Client: The target is an HxlR family transcriptional regulator from Eubacteriales, possibly just one domain of it: MRAAKEGIPVKKEKEKKKKRTRTAEEPERAELAGLPQAPEPDGTKDSLELLHRKLGGKWKPRILWVLRGGESLRYREIKAGVAGITDMMLSQSLRELSEEGMVERRQFQEIPPRVEYQITPVGAGALPGLELLAKWIKNNFE
The starting minibinder is: SESEEKIRRALEAHIEMVRYQEKHGEIPEKYEKRYEKEAKKLNPEEKKVFLKEAKKAQKEVKKELQ

Backbone model:
């Protein structure tokens, strides 16, 4: 939570930053190429790449959000909750979410056949993170 | 007859929906809309006949595509 940037307080940066300005060029090569770097916290970089593959794109987070109540919804109900999605994009997204274990497709034996979709525990586990990102977006980008 | 033709069209829409669902595992909105369009043309007596035939057809399609 301390991602201190140019305008944000950071660890004891003042000493580290002063060392980096020793030469007119970039930091010395030995400091960048041959030295151990701080380990990435808990593999967050790799997890963010996977996040993009599993939940990236325009539609998947919004589909999960529509399903957040935990109720089993029909295709039409999901489509109505995601403004602008086409049948092609919704069908593809639901298939991917199901393959990834974030949504469960439920099929009922009745006339006409009924298929519904429900968020799984795996998918529901992403909701707190999505909610935090949505709040951050609203607070910073309107 | 007109009734028989309405029932036949509703059965065709239903069967197409069942086939797609058996092959692909989902029911896109276009199939539901097509079914609803035909099914709402049926009066209560025609609906009774349709439901009986639709149950048989659904079982047959599922058995065929197993």
């Amino acid at each position: 939570m301390r991602a201190a940037k140019e305008g944000i307080p950071v660890k004891k940066e003042k000493e580290k930053k002063k060392k980096r300005t020793r030469t007119a060029e970039e930091p010395e090569r030995a400091e960048l190429a041959g030295l151990p770097q701080a380990p990435e916290p808990d593999g967050t970089k790799d997890s963010l790449e996977l996040l993009h593959r599993k939940l990236g794109g325009k539609w998947k987070p919004r589909i999960l959000w529509v399903l957040r109540g935990g109720e089993s919804l029909r295709y039409r109900e999901i489509k109505a909750g995601v403004a602008g999605i086409t049948d092609m994009m919704l069908s593809q997204s639901l298939r991917e979410l199901s393959e990834e274990g974030m949504v469960e497709r439920r099929q009922f034996q009745e006339i006409p056949p009924r298929v519904e979709y429900q968020i799984t525990p795996v998918g529901a586990g992403a909701l707190p993170g999505l909610e935090l990102l949505a709040k951050w977006i609203k607070n910073n980008f309107e | 007859s007109e009734s028989e033709e309405k029932i036949r069209r509703a059965l065709e829409a239903h069967i197409e929906m069942v086939r797609y669902q058996e092959k692909h595992g989902e029911i896109p909105e276009k199939y539901e809309k097509r079914y609803e369009k035909e099914a709402k043309k049926l009066n209560p007596e025609e609906k009774k006949v349709f439901l009986k035939e639709a149950k048989k057809a659904q079982k047959e399609v599922k058995k065929e595509l197993q």

Consultant: All structures and binding effects here are predictions from computer-modelled interfaces, not measurements.

Client: The first candidate is H14I+E26L+I27F+A54L, changing the binder's first helix, the following loop and the third helix. How would you characterise its impact on the bound state?

Consultant: The starting design, our reference, has no reliable placement on the target, so these residues have no known partners. The bound state is predicted to be destabilised. The candidate also lacks a dependable pose, and no single change can be blamed.

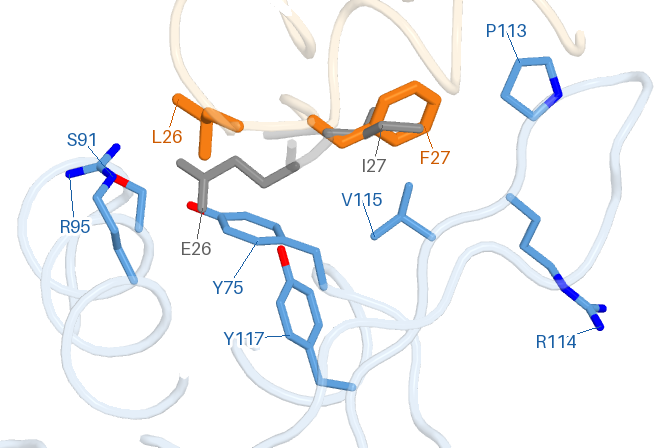
E26L and I27F near target Y75, S91, P113 and V115, with old side chains gray, new ones orange and target residues blue. Throughout, dashed lines are the polar contacts of just the one model drawn; the text counts only contacts that most of the models share.

Client: Does E32A, in the binder's second helix, hurt binding?

Consultant: E32 has no established contacts either. Yes, it is predicted to hurt. Losing a negative charge might matter against a target rich in arginine and lysine, but the placement is too uncertain to say.

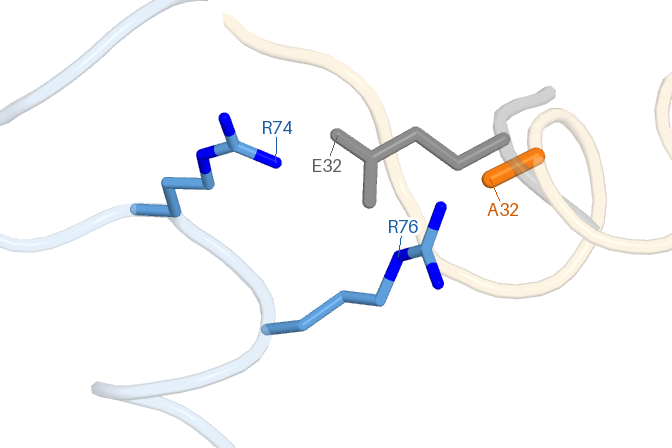
E32A with target R74 and R76.

Client: How does E26R, in the loop, change affinity for the target?

Consultant: It reverses the charge of a residue with no known partner, and the modelled affinity falls. No trustworthy interface emerges to explain why.

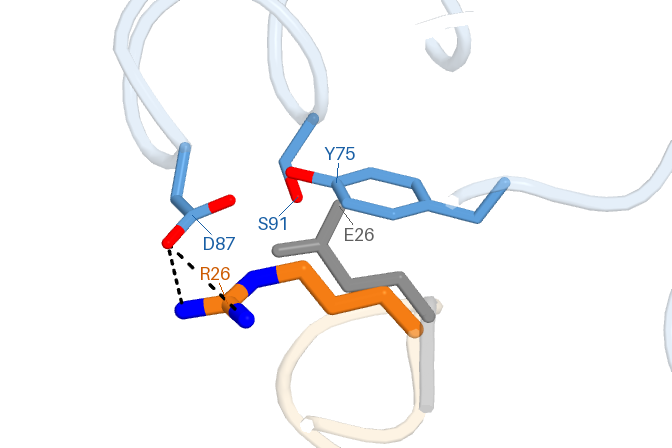
E26R with target Y75, D87 and S91, the old binder laid onto the new pose.

Client: Does Q58F, in the third helix, reduce binding?

Consultant: An aromatic ring replaces a polar amide whose contacts are unknown. Yes, predicted binding drops, and the binder's position remains unresolved.

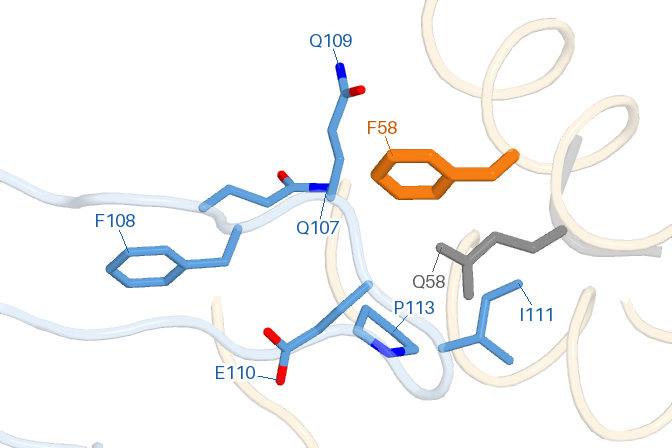
Q58F with target Q109, E110 and I111.

Client: Assess whether E26L alone is likely to gain or lose affinity.

Consultant: This makes the same unplaced glutamate hydrophobic. Likely neither; predicted affinity holds about level. The pose stays uncertain, and we keep the starting design.

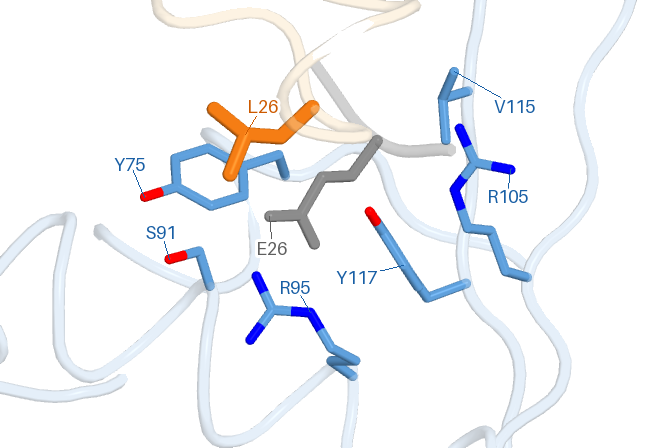
E26L with target Y75, S91, R95 and Y117.

Client: Suppose I27T were introduced into the loop. What would happen to binding?

Consultant: I27 has no assignable partner, and threonine is smaller and more polar. Binding is predicted to weaken, again without reliable contacts to interpret.

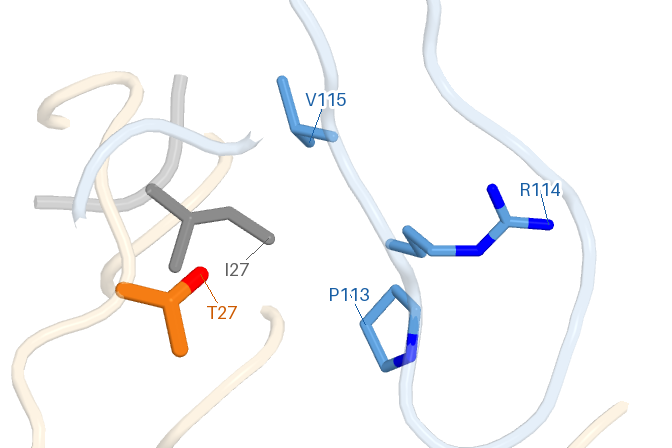
I27T with target P113, R114 and V115.

Client: How would you characterise the impact of E29D, in the second helix, on the bound state?

Consultant: E29 has no known contacts, and the change shortens it by one carbon while keeping its charge. The modelled bound state is stabilised, and a credible pose appears. Binder D29 lies against target R76 and forms a salt bridge with target K79. The shorter, less flexible acid may hold its charge better beside this basic helix. This candidate becomes the reference.

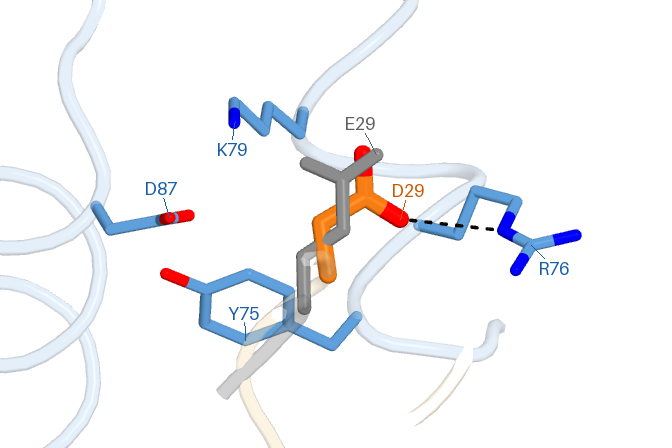
E29D with target R76 and K79.

Client: Does D29M hurt binding?

Consultant: It replaces the aspartate that meets target R76 and K79. Yes, predicted binding suffers badly, and the pose becomes unreliable. Methionine is long and neutral, so it cannot form a salt bridge. Since glutamate also does less well, both charge and length seem to matter.

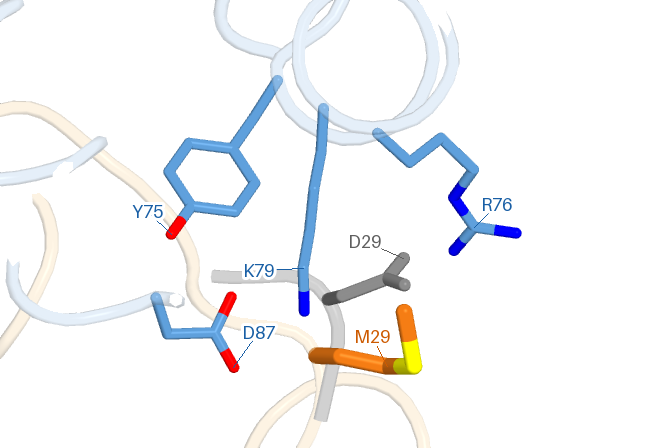
D29M with target R76 and K79.

Client: How does E26F+I27F+P28F+E36D change affinity?

Consultant: In the binder's loop, E26 touches target Y75, hydrogen-bonds to S91 and pairs with R95. Binder I27 rests on target P113 and V115, and binder P28 on target Y75 and D87. In the second helix, binder E36 forms a salt bridge with target R76.

Predicted affinity falls, and the binder loses its clear placement. Three consecutive rings may crowd the loop, or the shorter acid may miss its partner; these effects cannot be separated.

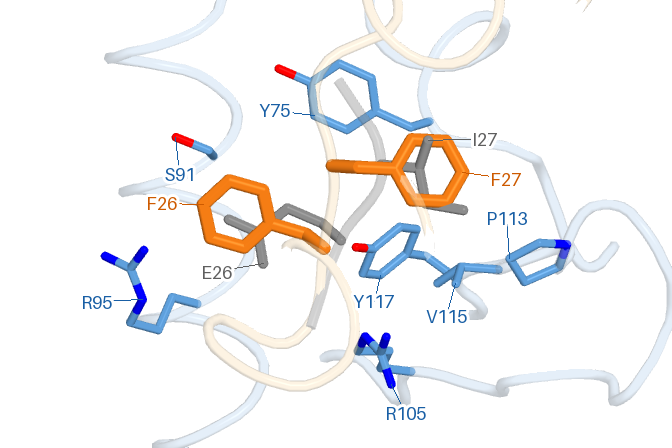
E26F and I27F with target Y75, S91, P113 and V115.

Client: Does E26L reduce binding now that the reference carries D29?

Consultant: Binder E26 sits against target Y75, with polar links to S91 and R95. Yes, computed binding declines, and no dependable pose remains. Leucine can make neither link, which may be costly in this reference.

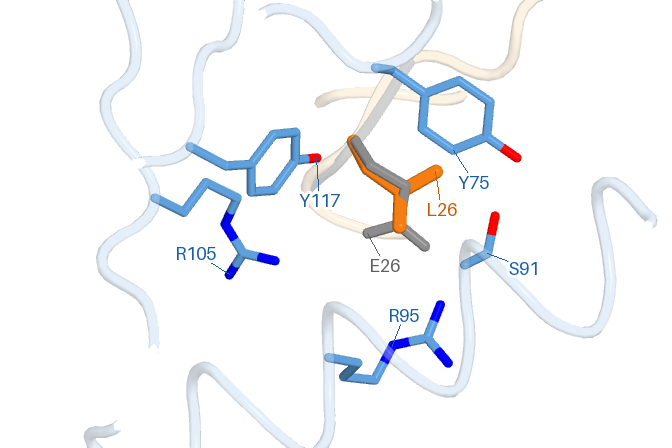
E26L with target Y75, S91 and R95, the variant laid onto the earlier design's pose.

Client: Assess whether I27Q is likely to gain or lose affinity.

Consultant: Binder I27 covers target P113 and V115. The prediction is a loss of affinity, with the placement again in doubt. Threonine also fares worse here, suggesting that this nonpolar patch prefers a hydrophobic partner.

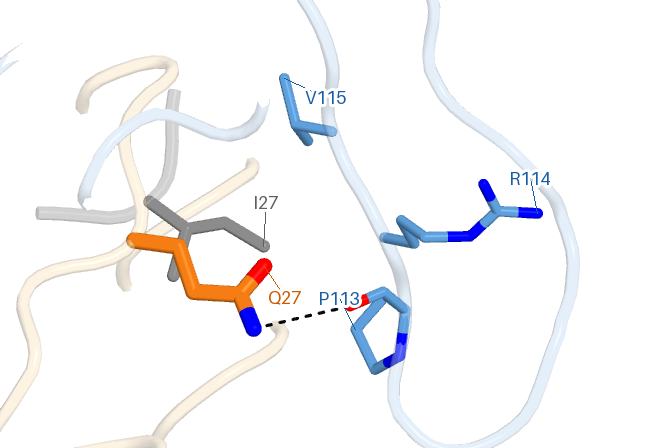
I27Q with target P113, R114 and V115.

Client: Suppose Q21L were introduced into the first helix. What would happen to binding?

Consultant: Binder Q21 hydrogen-bonds to target Q107 and touches V115. Binding is predicted to improve greatly. L21 nestles against target Q107, P113 and V115, and burying that largely nonpolar surface probably outweighs the lost hydrogen bond.

Other contacts shift too. Binder E26 trades its polar links to target S91 and R95 for a hydrogen bond to Y117. Binder L51 reaches target I111, while binder D29 loses its bridge to target K79. This is the new reference.

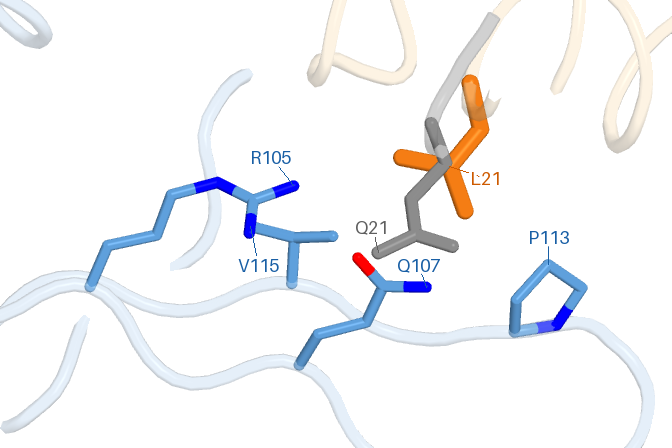
Q21L with target Q107, P113 and V115.

Client: How would you characterise the impact of L21R on the bound state?

Consultant: It replaces the leucine lying on target Q107, P113 and V115. The predicted bound state is strongly destabilised. Arginine keeps those neighbours and even hydrogen-bonds to the backbone of target F108. However, binder M17 leaves target P112, and binder E26 switches its hydrogen bond from target Y117 back to S91. As with glutamine, an available hydrogen bond seems a poor substitute for a compact hydrophobic fit.

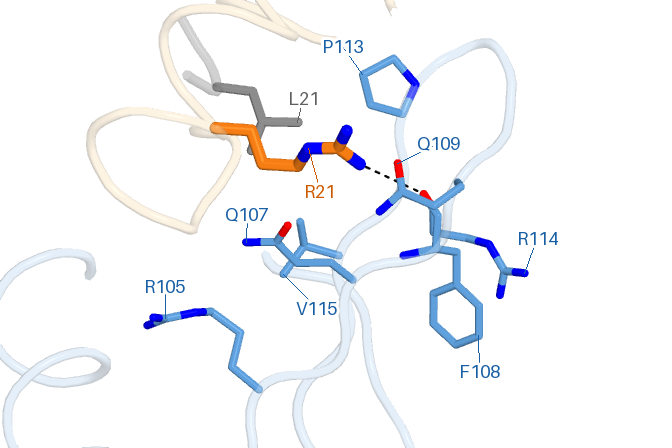
L21R with target Q107, F108, P113 and V115.

Client: Does E26L hurt binding with L21 in place?

Consultant: Here binder E26 touches target Y75 and S91 and hydrogen-bonds to Y117. Yes, it is predicted to hurt severely. Leucine still meets Y75 and S91, and binder H14 gains contact with target P112, but the Y117 bond disappears. That loss may contribute, though the contacts hardly explain so large a drop.

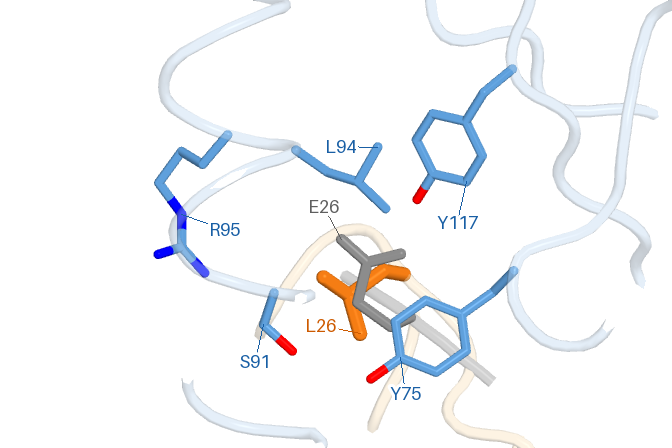
E26L with target Y75, S91 and Y117.

Client: How does P28L, in the loop, change affinity?

Consultant: In this reference, binder P28 touches only target D87. The change is predicted to raise affinity. Leucine keeps that contact and reaches target Y75, while binder I27 now also lies against target R114. The longer hydrophobic side chain probably covers the tyrosine ring better, and removing proline may let the loop adjust. We carry L28 forward in the reference.

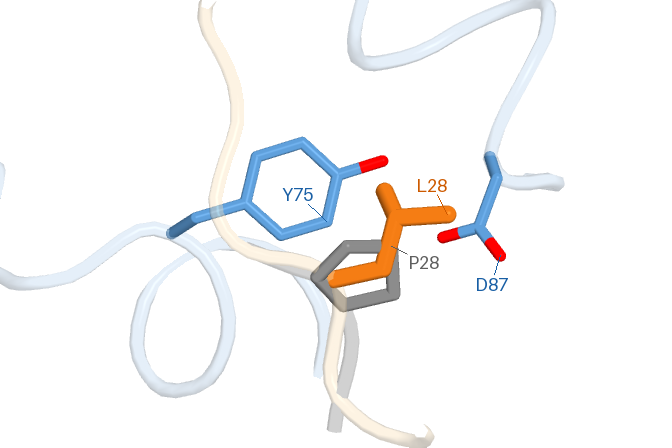
P28L with target Y75 and D87.

Client: Does H14L+E26L+A39Y+P44K reduce binding?

Consultant: Binder H14, in the first helix, rests on target I111. Binder E26 still touches target Y75 and S91 and hydrogen-bonds to Y117. Binder A39 and P44, in the second and third helices, have no lasting target contact.

No, predicted binding increases. Binder L14 covers target I111 and P112, while binder L26 keeps Y75 and S91 but loses the hydrogen bond. Binder Y39 and K44 make no persistent contact. Target I111 gains binder A54 as a neighbour and loses its packing with binder F50 and Q58, and binder K62 hydrogen-bonds to target Q109.

Better hydrophobic coverage of that target loop could explain the gain, but no single change can take credit, especially as E26L never helps alone. All four are kept.

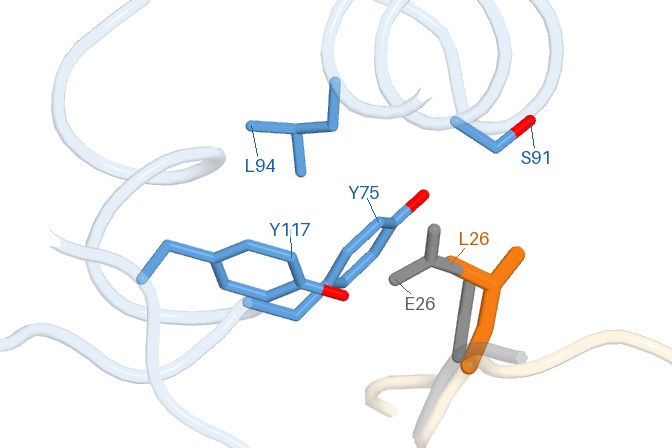
E26L with target Y75, S91, L94 and Y117.

Client: Which design comes out best overall?

Consultant: That last candidate, which carries H14L+Q21L+E26L+P28L+E29D+A39Y+P44K relative to the start. It has a confidently modelled interface and far better predicted binding. Its sequence is: SESEEKIRRALEALIEMVRYLEKHGLILDKYEKRYEKEYKKLNKEEKKVFLKEAKKAQKEVKKELQ

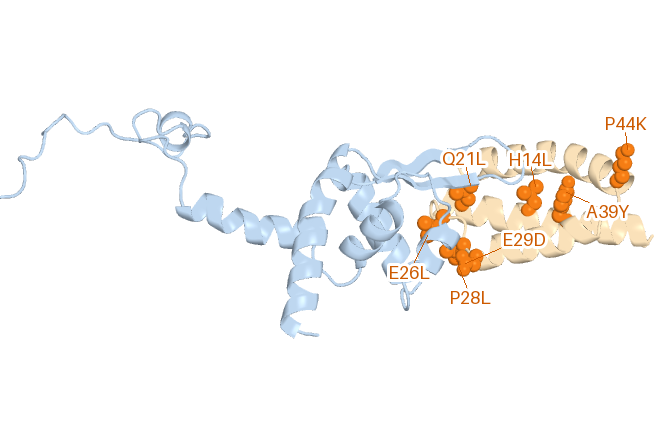
The final complex, with the target pale blue, the binder pale orange and side chains that differ from the start as orange spheres.

Client: What does this target want from a binder?

Consultant: The predictions favor hydrophobic coverage of target I111, P112, P113 and V115. Binder L14, M17, V18, L21 and I27 supply it, supported by Y35, A54 and K55. Leucine at binder position 21 has the strongest evidence, and leucine at 28 helps beside target Y75.

They also favor acids facing the target's basic patch: binder D29 pairs with target K79, binder E32 with target R74 and R76, and binder E36 with target R76. Around the edges, hydrogen bonds join the binder's G25 backbone to target R105, binder Q58 to the target's E110 backbone, and binder K62 to target Q109.

On the binder, the predictions argue against polar or charged residues at 21, polar ones at 27, longer side chains at 29, alanine at 32 and phenylalanine at 58, though the last two are judged without a reliable pose. Position 26 depends on context: glutamate does at least as well in every single-change comparison, and leucine is part of an improvement only alongside other changes.